Biochemist: What surface of the target does the binder cover?

Structural biologist: One helical face of a bacterial MerR family transcriptional regulator, rich in alanines, with hydrophobic and polar side chains around them. Every structure and binding effect we discuss is computed, not measured.

Biochemist: Here is the target: MKIGRLSELTGLSIDTLRYYEKIGLIDPPYRAGGQRLYDPDAVRWIDFLKALKATGMSLEDMKRYALMRARGNATAANRRVMLEKQHATVLARMAELQACAALLEHKIANYHEIEAAHERADRKRTVK

And the starting 64-residue minibinder: MSPVERRISRAIDQMGNGPLAKAYQKNFELAVATRSRVVLEHFLEQAKAAVKRFKIAEALGLND

This is the structural model for those sequences.
């Protein structure tokens, strides 16, 4: 497929896709009939890269993962370990966000109490 | 419970009894479910970092 179609299917800009190609995150296109064509399997690979980025994996770690993947099954264990470490990092970050969400729920409930108390005080000041 | 799991449990015990400890306990269970020593060892490192931040905040009187 041409880069425009790849951009549509992945939601990444053409500039981002060119950059990913330049730094080795995705394979360069091949030529058929004088056109630059990307393998359809690139969509699935790019969707995985987007997921890795969403987990907060650094660009350098994503490049290292991509380099190992290009070397084939000999690096499979090393790639698994990298993903396992990222998985643990995500689980810890989820715990921190869950604690933040609990704090927000508590603070919001407390503001409802503060607002109700303020409204009661205003009514008493206006009572004859 | 494995030695790494006991170390994680002890780290969580050091986070007090609030939402942080409860959330870490829940996600510790998810980490155990992976059956991966690598996941557990890295989760322990994250939990130890969280304990350090919690104790600093406690010493400064910032834990609500």
């Amino acid at each position: 497929m041409k880069i425009g179609r790849l951009s549509e299917l992945t939601g990444l800009s053409i500039d981002t896709l060119r950059y990913y190609e330049k730094i080795g995150l995705i394979d360069p296109p091949y030529r058929a009939g004088g056109q630059r064509l990307y393998d359809p399997d690139a969509v699935r690979w790019i969707d995985f890269l987007k997921a890795l980025k969403a987990t907060g994996m650094s660009l350098e770690d994503m490049k290292r993962y991509a380099l190992m993947r290009a070397r084939g099954n000999a690096t499979a264990a090393n790639r698994r370990v990298m993903l396992e470490k990222q998985h643990a990092t995500v689980l810890a970050r989820m715990a921190e966000l869950q604690a933040c969400a609990a704090l927000l729920e508590h603070k919001i409930a407390n503001y409802h109490e503060i607002e109700a108390a303020h409204e009661r005080a205003d009514r008493k000041r206006t009572v004859k | 419970m494995s030695p790494v799991e006991r170390r994680i449990s002890r780290a969580i015990d050091q986070m007090g009894n609030g939402p942080l400890a409860k959330a870490y306990q829940k996600n510790f269970e998810l980490a155990v479910a992976t059956r991966s020593r690598v996941v557990l060892e890295h989760f322990l490192e994250q939990a130890k970092a969280a304990v350090k931040r919690f104790k600093i905040a406690e010493a400064l009187g910032l834990n609500d």

How do they meet?

Structural biologist: The binder's second and third helices lie against the target from Val81 to Ala102. Binder Tyr24, Leu30 and Phe43 cover the middle, around target Leu91 and Ala92, while binder Ser36 and Arg53 reach target Glu84 and Glu96, respectively. Each design is compared with the baseline, the best one so far.

Biochemist: What does p.Phe43Glu do to the binder?

Structural biologist: Computed binding goes down sharply. Phe43, on the third helix, rests against target Leu91 and Ala92, and with glutamate there is no reliable pose. A charge is probably costly to bury against those nonpolar side chains.

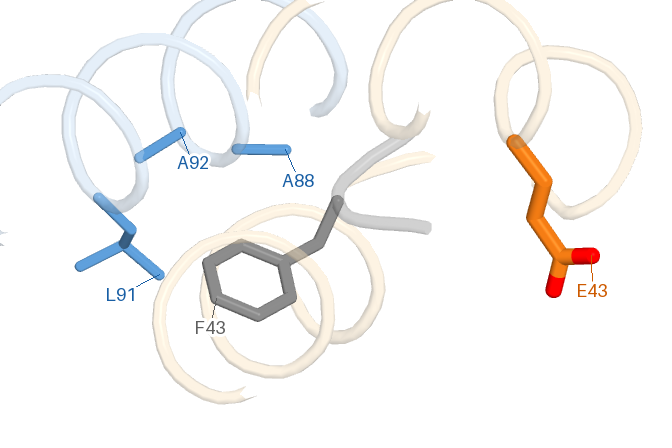
p.Phe43Glu overlaid on the earlier pose near target Ala88, Leu91 and Ala92, with the old side chain gray, the new one orange and target residues blue. In every panel, a dashed line is a polar contact in that particular model; only those that persist from model to model count as bonds in the text.

Biochemist: And p.Tyr24Phe + p.Leu30Ala + p.Asp64Asn?

Structural biologist: That is expected to reduce affinity greatly, and the binder's placement becomes uncertain. Phenylalanine cannot make Tyr24's hydrogen bond to target Glu96, and alanine offers target Leu91 less surface than Leu30 does. Asp64, at the binder's tail, has no stable contact. Either second-helix swap could matter, but their effects can't be separated.

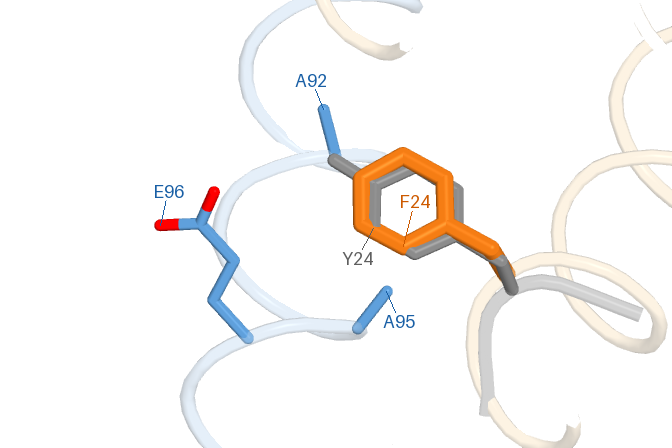
p.Tyr24Phe beside target Ala92, Ala95 and Glu96.

Biochemist: How about p.Thr34His?

Structural biologist: Computed binding goes down a long way. Thr34, late in the second helix, only grazes target His87, so its contacts don't explain why no dependable pose remains. The larger ring might crowd the edge of the interface.

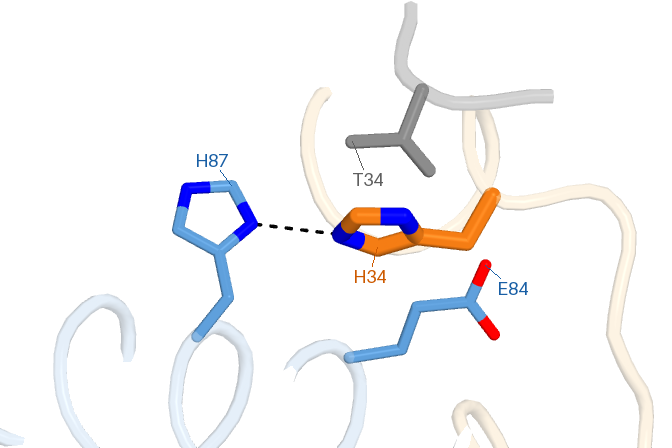
p.Thr34His near target Glu84 and His87.

Biochemist: What happens with p.Tyr24Trp?

Structural biologist: It is expected to enhance affinity, and becomes the baseline. Like tyrosine, tryptophan lies on target Ala92 and Ala95 and hydrogen-bonds to Glu96, though it packs less against that glutamate. Binder Asn27 gains contact with target Met94, while binder Pro19 leaves target Ala99. I infer that the broader ring suits the flat alanine surface while still supplying a hydrogen-bond donor.

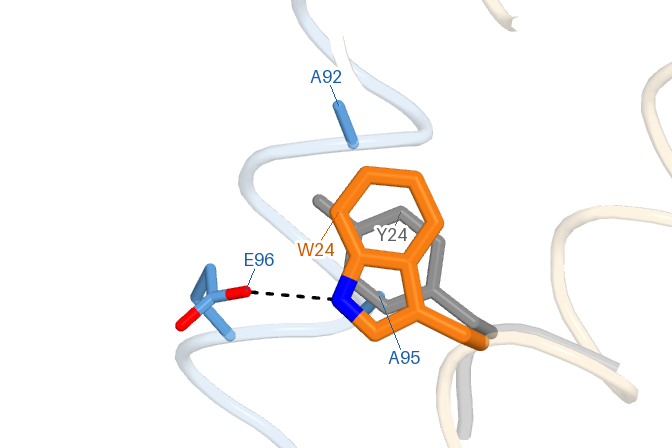
p.Tyr24Trp with target Ala92, Ala95 and Glu96.

Biochemist: And p.Phe43Tyr on that baseline?

Structural biologist: Computed binding goes down steeply. Either ring touches target Leu91, but binder Asn27 now gives up packing on target Met94 and Ala95 and hydrogen-bonds to the backbone of Leu91. The added hydroxyl may disturb a snug nonpolar site. As with glutamate, polarity seems unwelcome here.

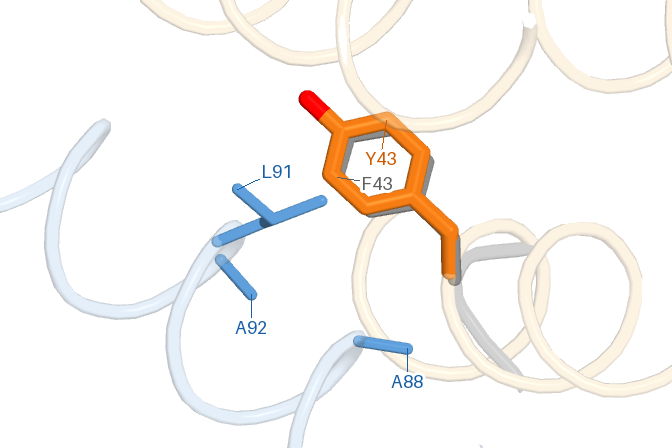
p.Phe43Tyr beside target Ala88, Leu91 and Ala92.

Biochemist: What about p.Pro19Gln + p.Leu30Pro + p.Arg53Met?

Structural biologist: A large drop in computed binding, with no trustworthy pose. In the baseline, Pro19 touches target Ala102, Leu30 touches target Leu91, and Arg53 forms a salt bridge with target Glu96. Methionine cannot keep that bridge, and a proline within the second helix could distort it. No single swap can be blamed.

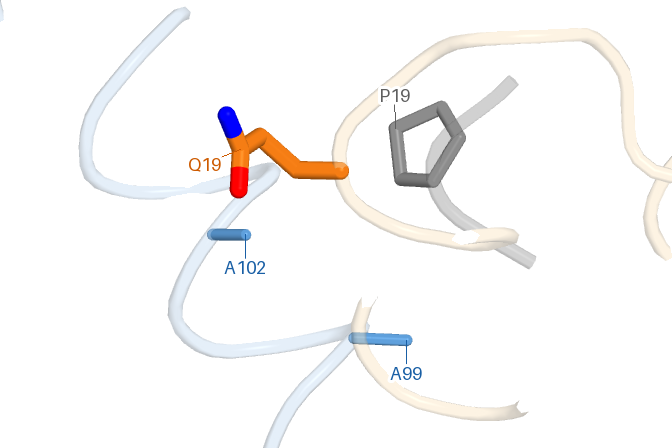
p.Pro19Gln near target Ala99 and Ala102.

Biochemist: How does p.Ala23Leu fare?

Structural biologist: It is expected to reduce affinity substantially. Ala23, on the second helix, fits against target Ala95 and Gln98, whereas the leucine design has no well-defined placement. The helices probably approach too closely here for a larger side chain.

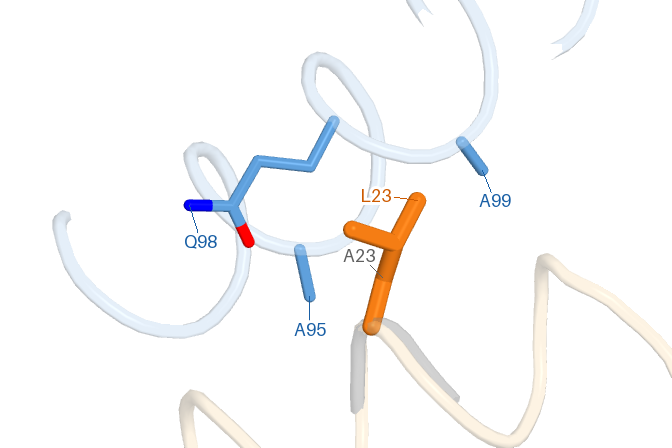
p.Ala23Leu superimposed on the earlier pose, with target Ala95, Gln98 and Ala99.

Biochemist: And p.Ser36Arg?

Structural biologist: Computed binding goes down heavily. Ser36, in the loop between the two contacting helices, hydrogen-bonds to target Glu84. Arginine could in principle pair with a glutamate, but no convincing pose emerges. Its length may be unsuitable, and target Arg80 nearby could repel it.

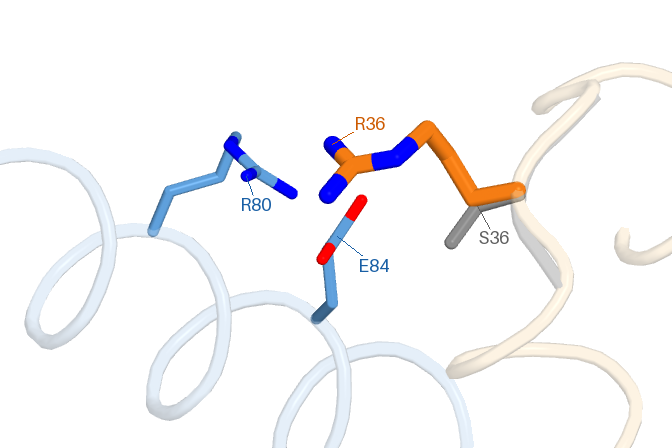
p.Ser36Arg placed on the earlier pose beside target Arg80 and Glu84.

Biochemist: What comes of p.Pro19Leu?

Structural biologist: That swap is expected to reduce affinity. Leucine keeps proline's contact with target Ala102 and also reaches Leu103, while target Ala99 trades binder Leu20 for binder Ala23. The added contact doesn't help, perhaps because proline's rigidity is useful at the start of the second helix.

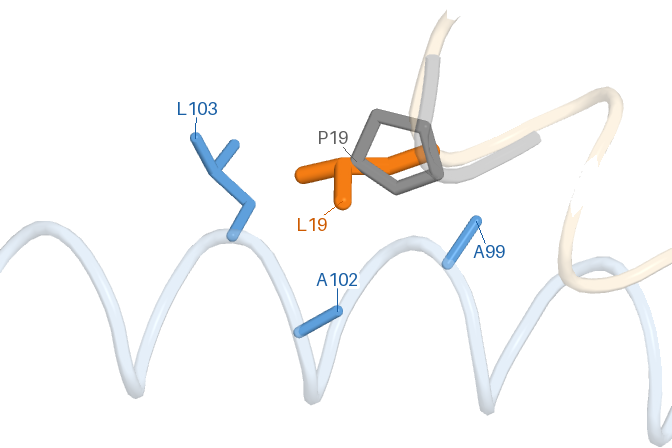
p.Pro19Leu with target Ala99, Ala102 and Leu103.

Biochemist: And p.Ala23Trp + p.Lys26Tyr + p.His42Leu?

Structural biologist: Computed binding goes far down, and the arrangement of the complex is unresolved. Tryptophan fills the close approach to target Ala95 and Gln98, where leucine already fares poorly. Lys26 only brushes target Gln98. His42 lies on target Lys85 and Ala88 and hydrogen-bonds to Thr89, a bond leucine cannot make. I suspect crowding at position 23, though it isn't isolated here.

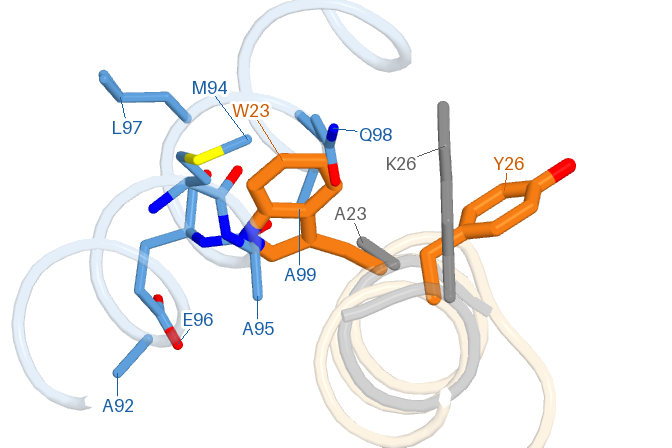
p.Ala23Trp + p.Lys26Tyr overlaid on the earlier pose, near target Met94, Ala95, Gln98 and Ala99.

Biochemist: What about p.Lys26Val + p.Gln46Leu + p.Ile56Ala?

Structural biologist: Computed binding goes up, so all three enter the baseline. On the third helix, Leu46 keeps glutamine's contact with target Ala92 and adds Thr89, whose methyl group suits a nonpolar partner. Val26 loses lysine's faint touch on target Gln98, and position 56 makes no lasting contact either way. Leucine is a plausible cause, but the credit belongs to the set.

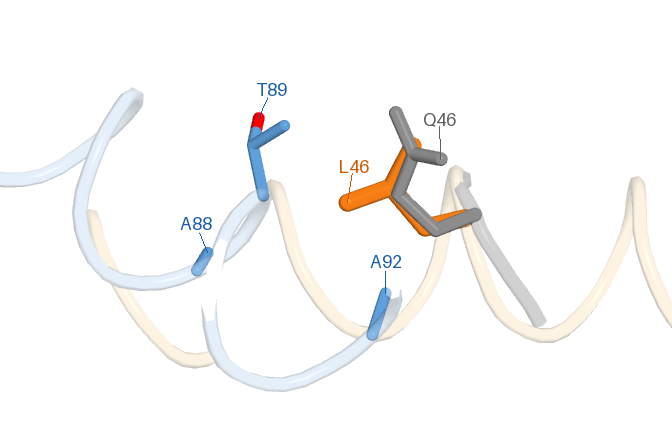
p.Gln46Leu beside target Ala88, Thr89 and Ala92.

Biochemist: How about p.Asn27Leu + p.Val39Tyr + p.His42Phe?

Structural biologist: Together they are expected to reduce affinity severely, and no pose is credible. Asn27, in the middle of the second helix, contacts target Leu91, Met94 and Ala95 and hydrogen-bonds to Gln98. Val39 nestles against target Glu84 and Ala88, beside His42. Larger rings at positions 39 and 42 may overfill that space, but any of the swaps could contribute.

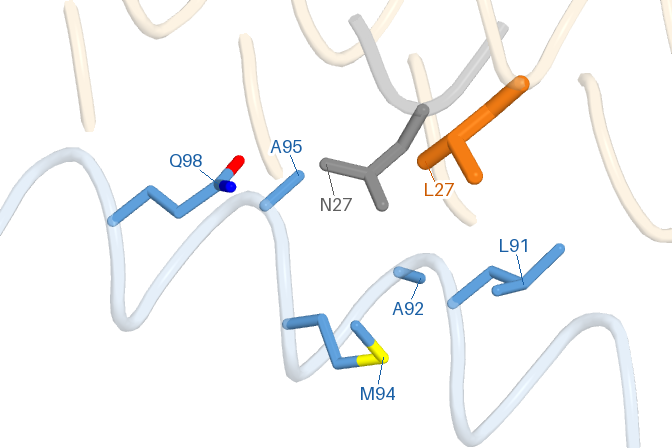
p.Asn27Leu among target Leu91, Met94, Ala95 and Gln98.

Biochemist: And p.Leu20His + p.Asn27Tyr + p.Val38Arg?

Structural biologist: Computed binding goes down by a wide margin, leaving the pose in doubt. Leu20 covers target Ala99, and Val38, early in the third helix, sits against target Val81, Glu84 and Lys85. Both nonpolar contacts receive polar replacements, with arginine close to that lysine, while position 27 grows much bulkier. Each is a possible cause.

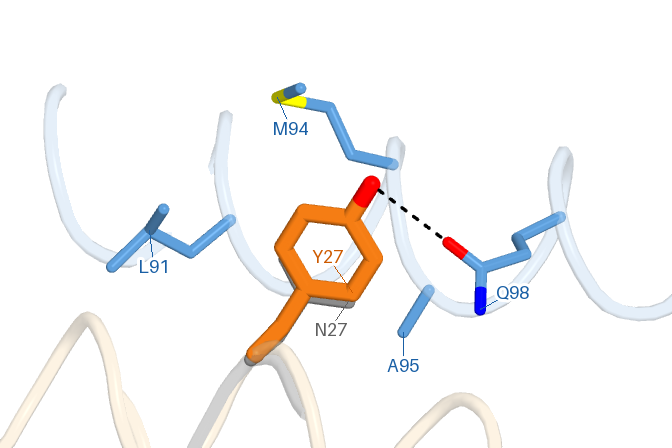
p.Asn27Tyr near target Leu91, Met94, Ala95 and Gln98.

Biochemist: What does p.Asn27Ala + p.Val38Ala + p.His42Tyr give?

Structural biologist: A major fall in computed binding, again without a secure placement. The alanines offer less surface to target Leu91 and Met94 at position 27, and to target Val81 at position 38. Tyrosine also changes the group facing target Thr89. Lost packing may contribute, though these swaps can't be disentangled.

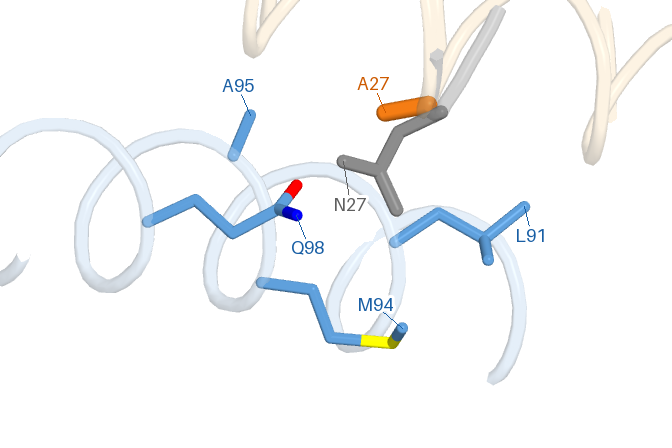
p.Asn27Ala with target Leu91, Met94, Ala95 and Gln98.

Biochemist: And p.Asn27Gln + p.Leu30Lys + p.His42Lys?

Structural biologist: This design is expected to enhance affinity, and takes over as the baseline. Gln27 still lies against target Leu91, Met94 and Ala95, Lys30 against Leu91, and Lys42 against Lys85 and Ala88. The hydrogen bonds to target Gln98 and Thr89 disappear, so neither looks essential. Long, flexible side chains may pack with their carbon atoms while leaving their polar tips in water. Still, the contacts don't explain the gain or single out a swap.

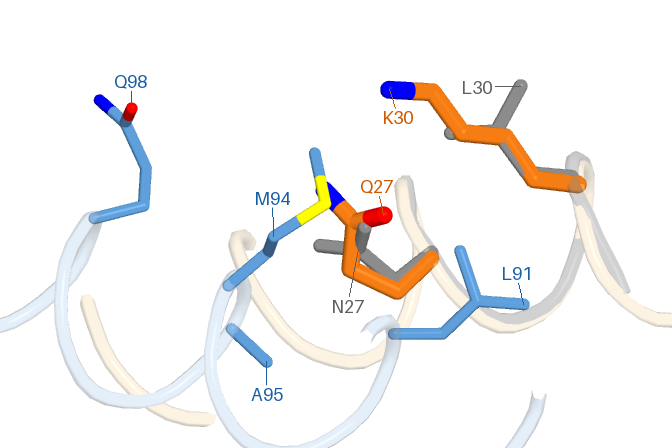
p.Asn27Gln + p.Leu30Lys beside target Leu91, Met94, Ala95 and Gln98.

Biochemist: What about p.Lys30Arg + p.Phe43Tyr + p.Leu46Ala?

Structural biologist: Computed binding goes down. Arg30 and Tyr43 both stay on target Leu91, but Ala46 loses leucine's contact with target Thr89 and scarcely reaches Ala92. That thinner packing may add to the cost of tyrosine, which is unfavorable alone in an earlier baseline. Arginine's own effect is unknown.

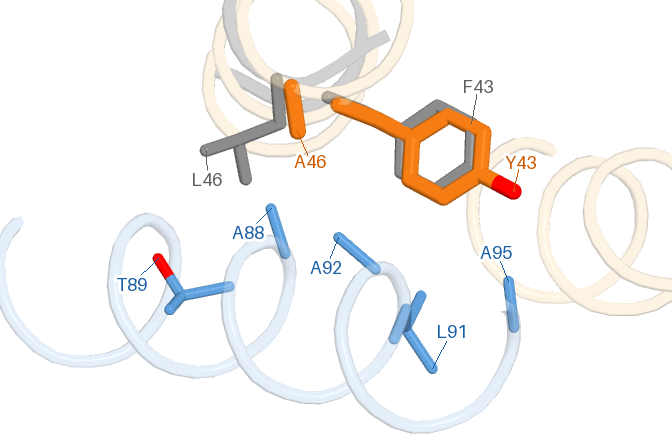
p.Phe43Tyr + p.Leu46Ala near target Ala88, Thr89, Leu91 and Ala92.

Biochemist: How does p.Pro19Leu fare in the present baseline?

Structural biologist: Here too it is expected to reduce affinity. Leucine touches target Ala102, as proline does, and binder Ala23 picks up target Ala99. Binder Leu20 keeps its contact this time, which points more toward proline's effect on the helix than toward lost packing.

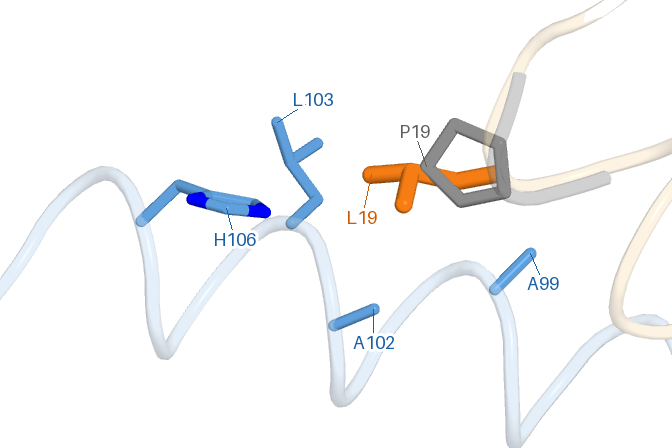
p.Pro19Leu beside target Ala99, Ala102, Leu103 and His106.

Biochemist: And p.Lys42Tyr?

Structural biologist: With that swap, computed binding goes down. Tyrosine keeps lysine's contacts with target Lys85 and Ala88, and binder Leu46 gains Ala88, so the contacts don't account for the decline. Lysine's flexibility, or its charge on this fairly acidic helix, may suit the site better.

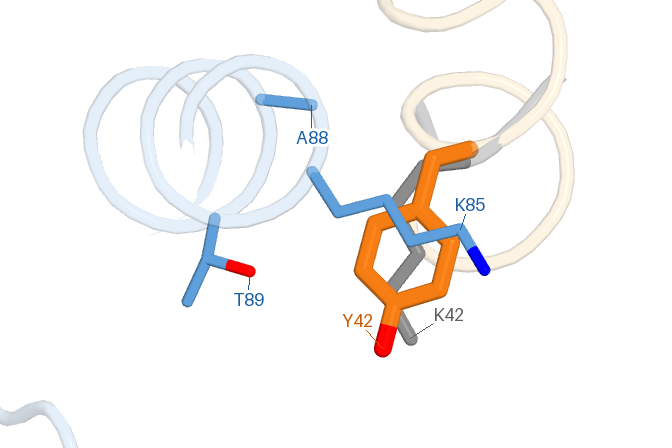
p.Lys42Tyr with target Lys85, Ala88 and Thr89.

Biochemist: Which design is best overall?

Structural biologist: The one carrying p.Tyr24Trp + p.Lys26Val + p.Asn27Gln + p.Leu30Lys + p.His42Lys + p.Gln46Leu + p.Ile56Ala. It is expected to enhance affinity greatly over the start, and its predicted interface is well defined. Its sequence is: MSPVERRISRAIDQMGNGPLAKAWQVQFEKAVATRSRVVLEKFLELAKAAVKRFKAAEALGLND

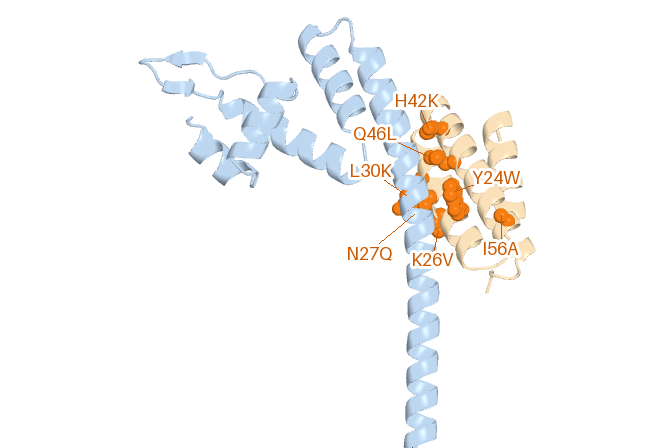
The whole final complex, with the target pale blue, the binder pale orange and side chains that differ from the start as orange spheres.

Biochemist: So what does this target want from a binder?

Structural biologist: The predictions favor close packing along its alanine-rich face, with polar anchors on its glutamates. At the center, they favor tryptophan at binder position 24, covering target Ala92 and Ala95 while bonding to Glu96, and phenylalanine at 43 against target Leu91. Position 23 does best small, 19 as proline, and 36 as a serine reaching target Glu84.

Leucine at 46 and flexible polar side chains at 27, 30 and 42 belong to the favored design, although their gains come in groups. Binder Leu20, Val38, Val39 and Arg53, with its salt bridge to target Glu96, complete the interface, but none is changed alone.

The predictions argue against polarity at binder position 43, bulk at 23, leucine at 19, histidine at 34, arginine at 36 and tyrosine at 42. They favor side chains that fit the available space, since an added contact can accompany weaker computed binding.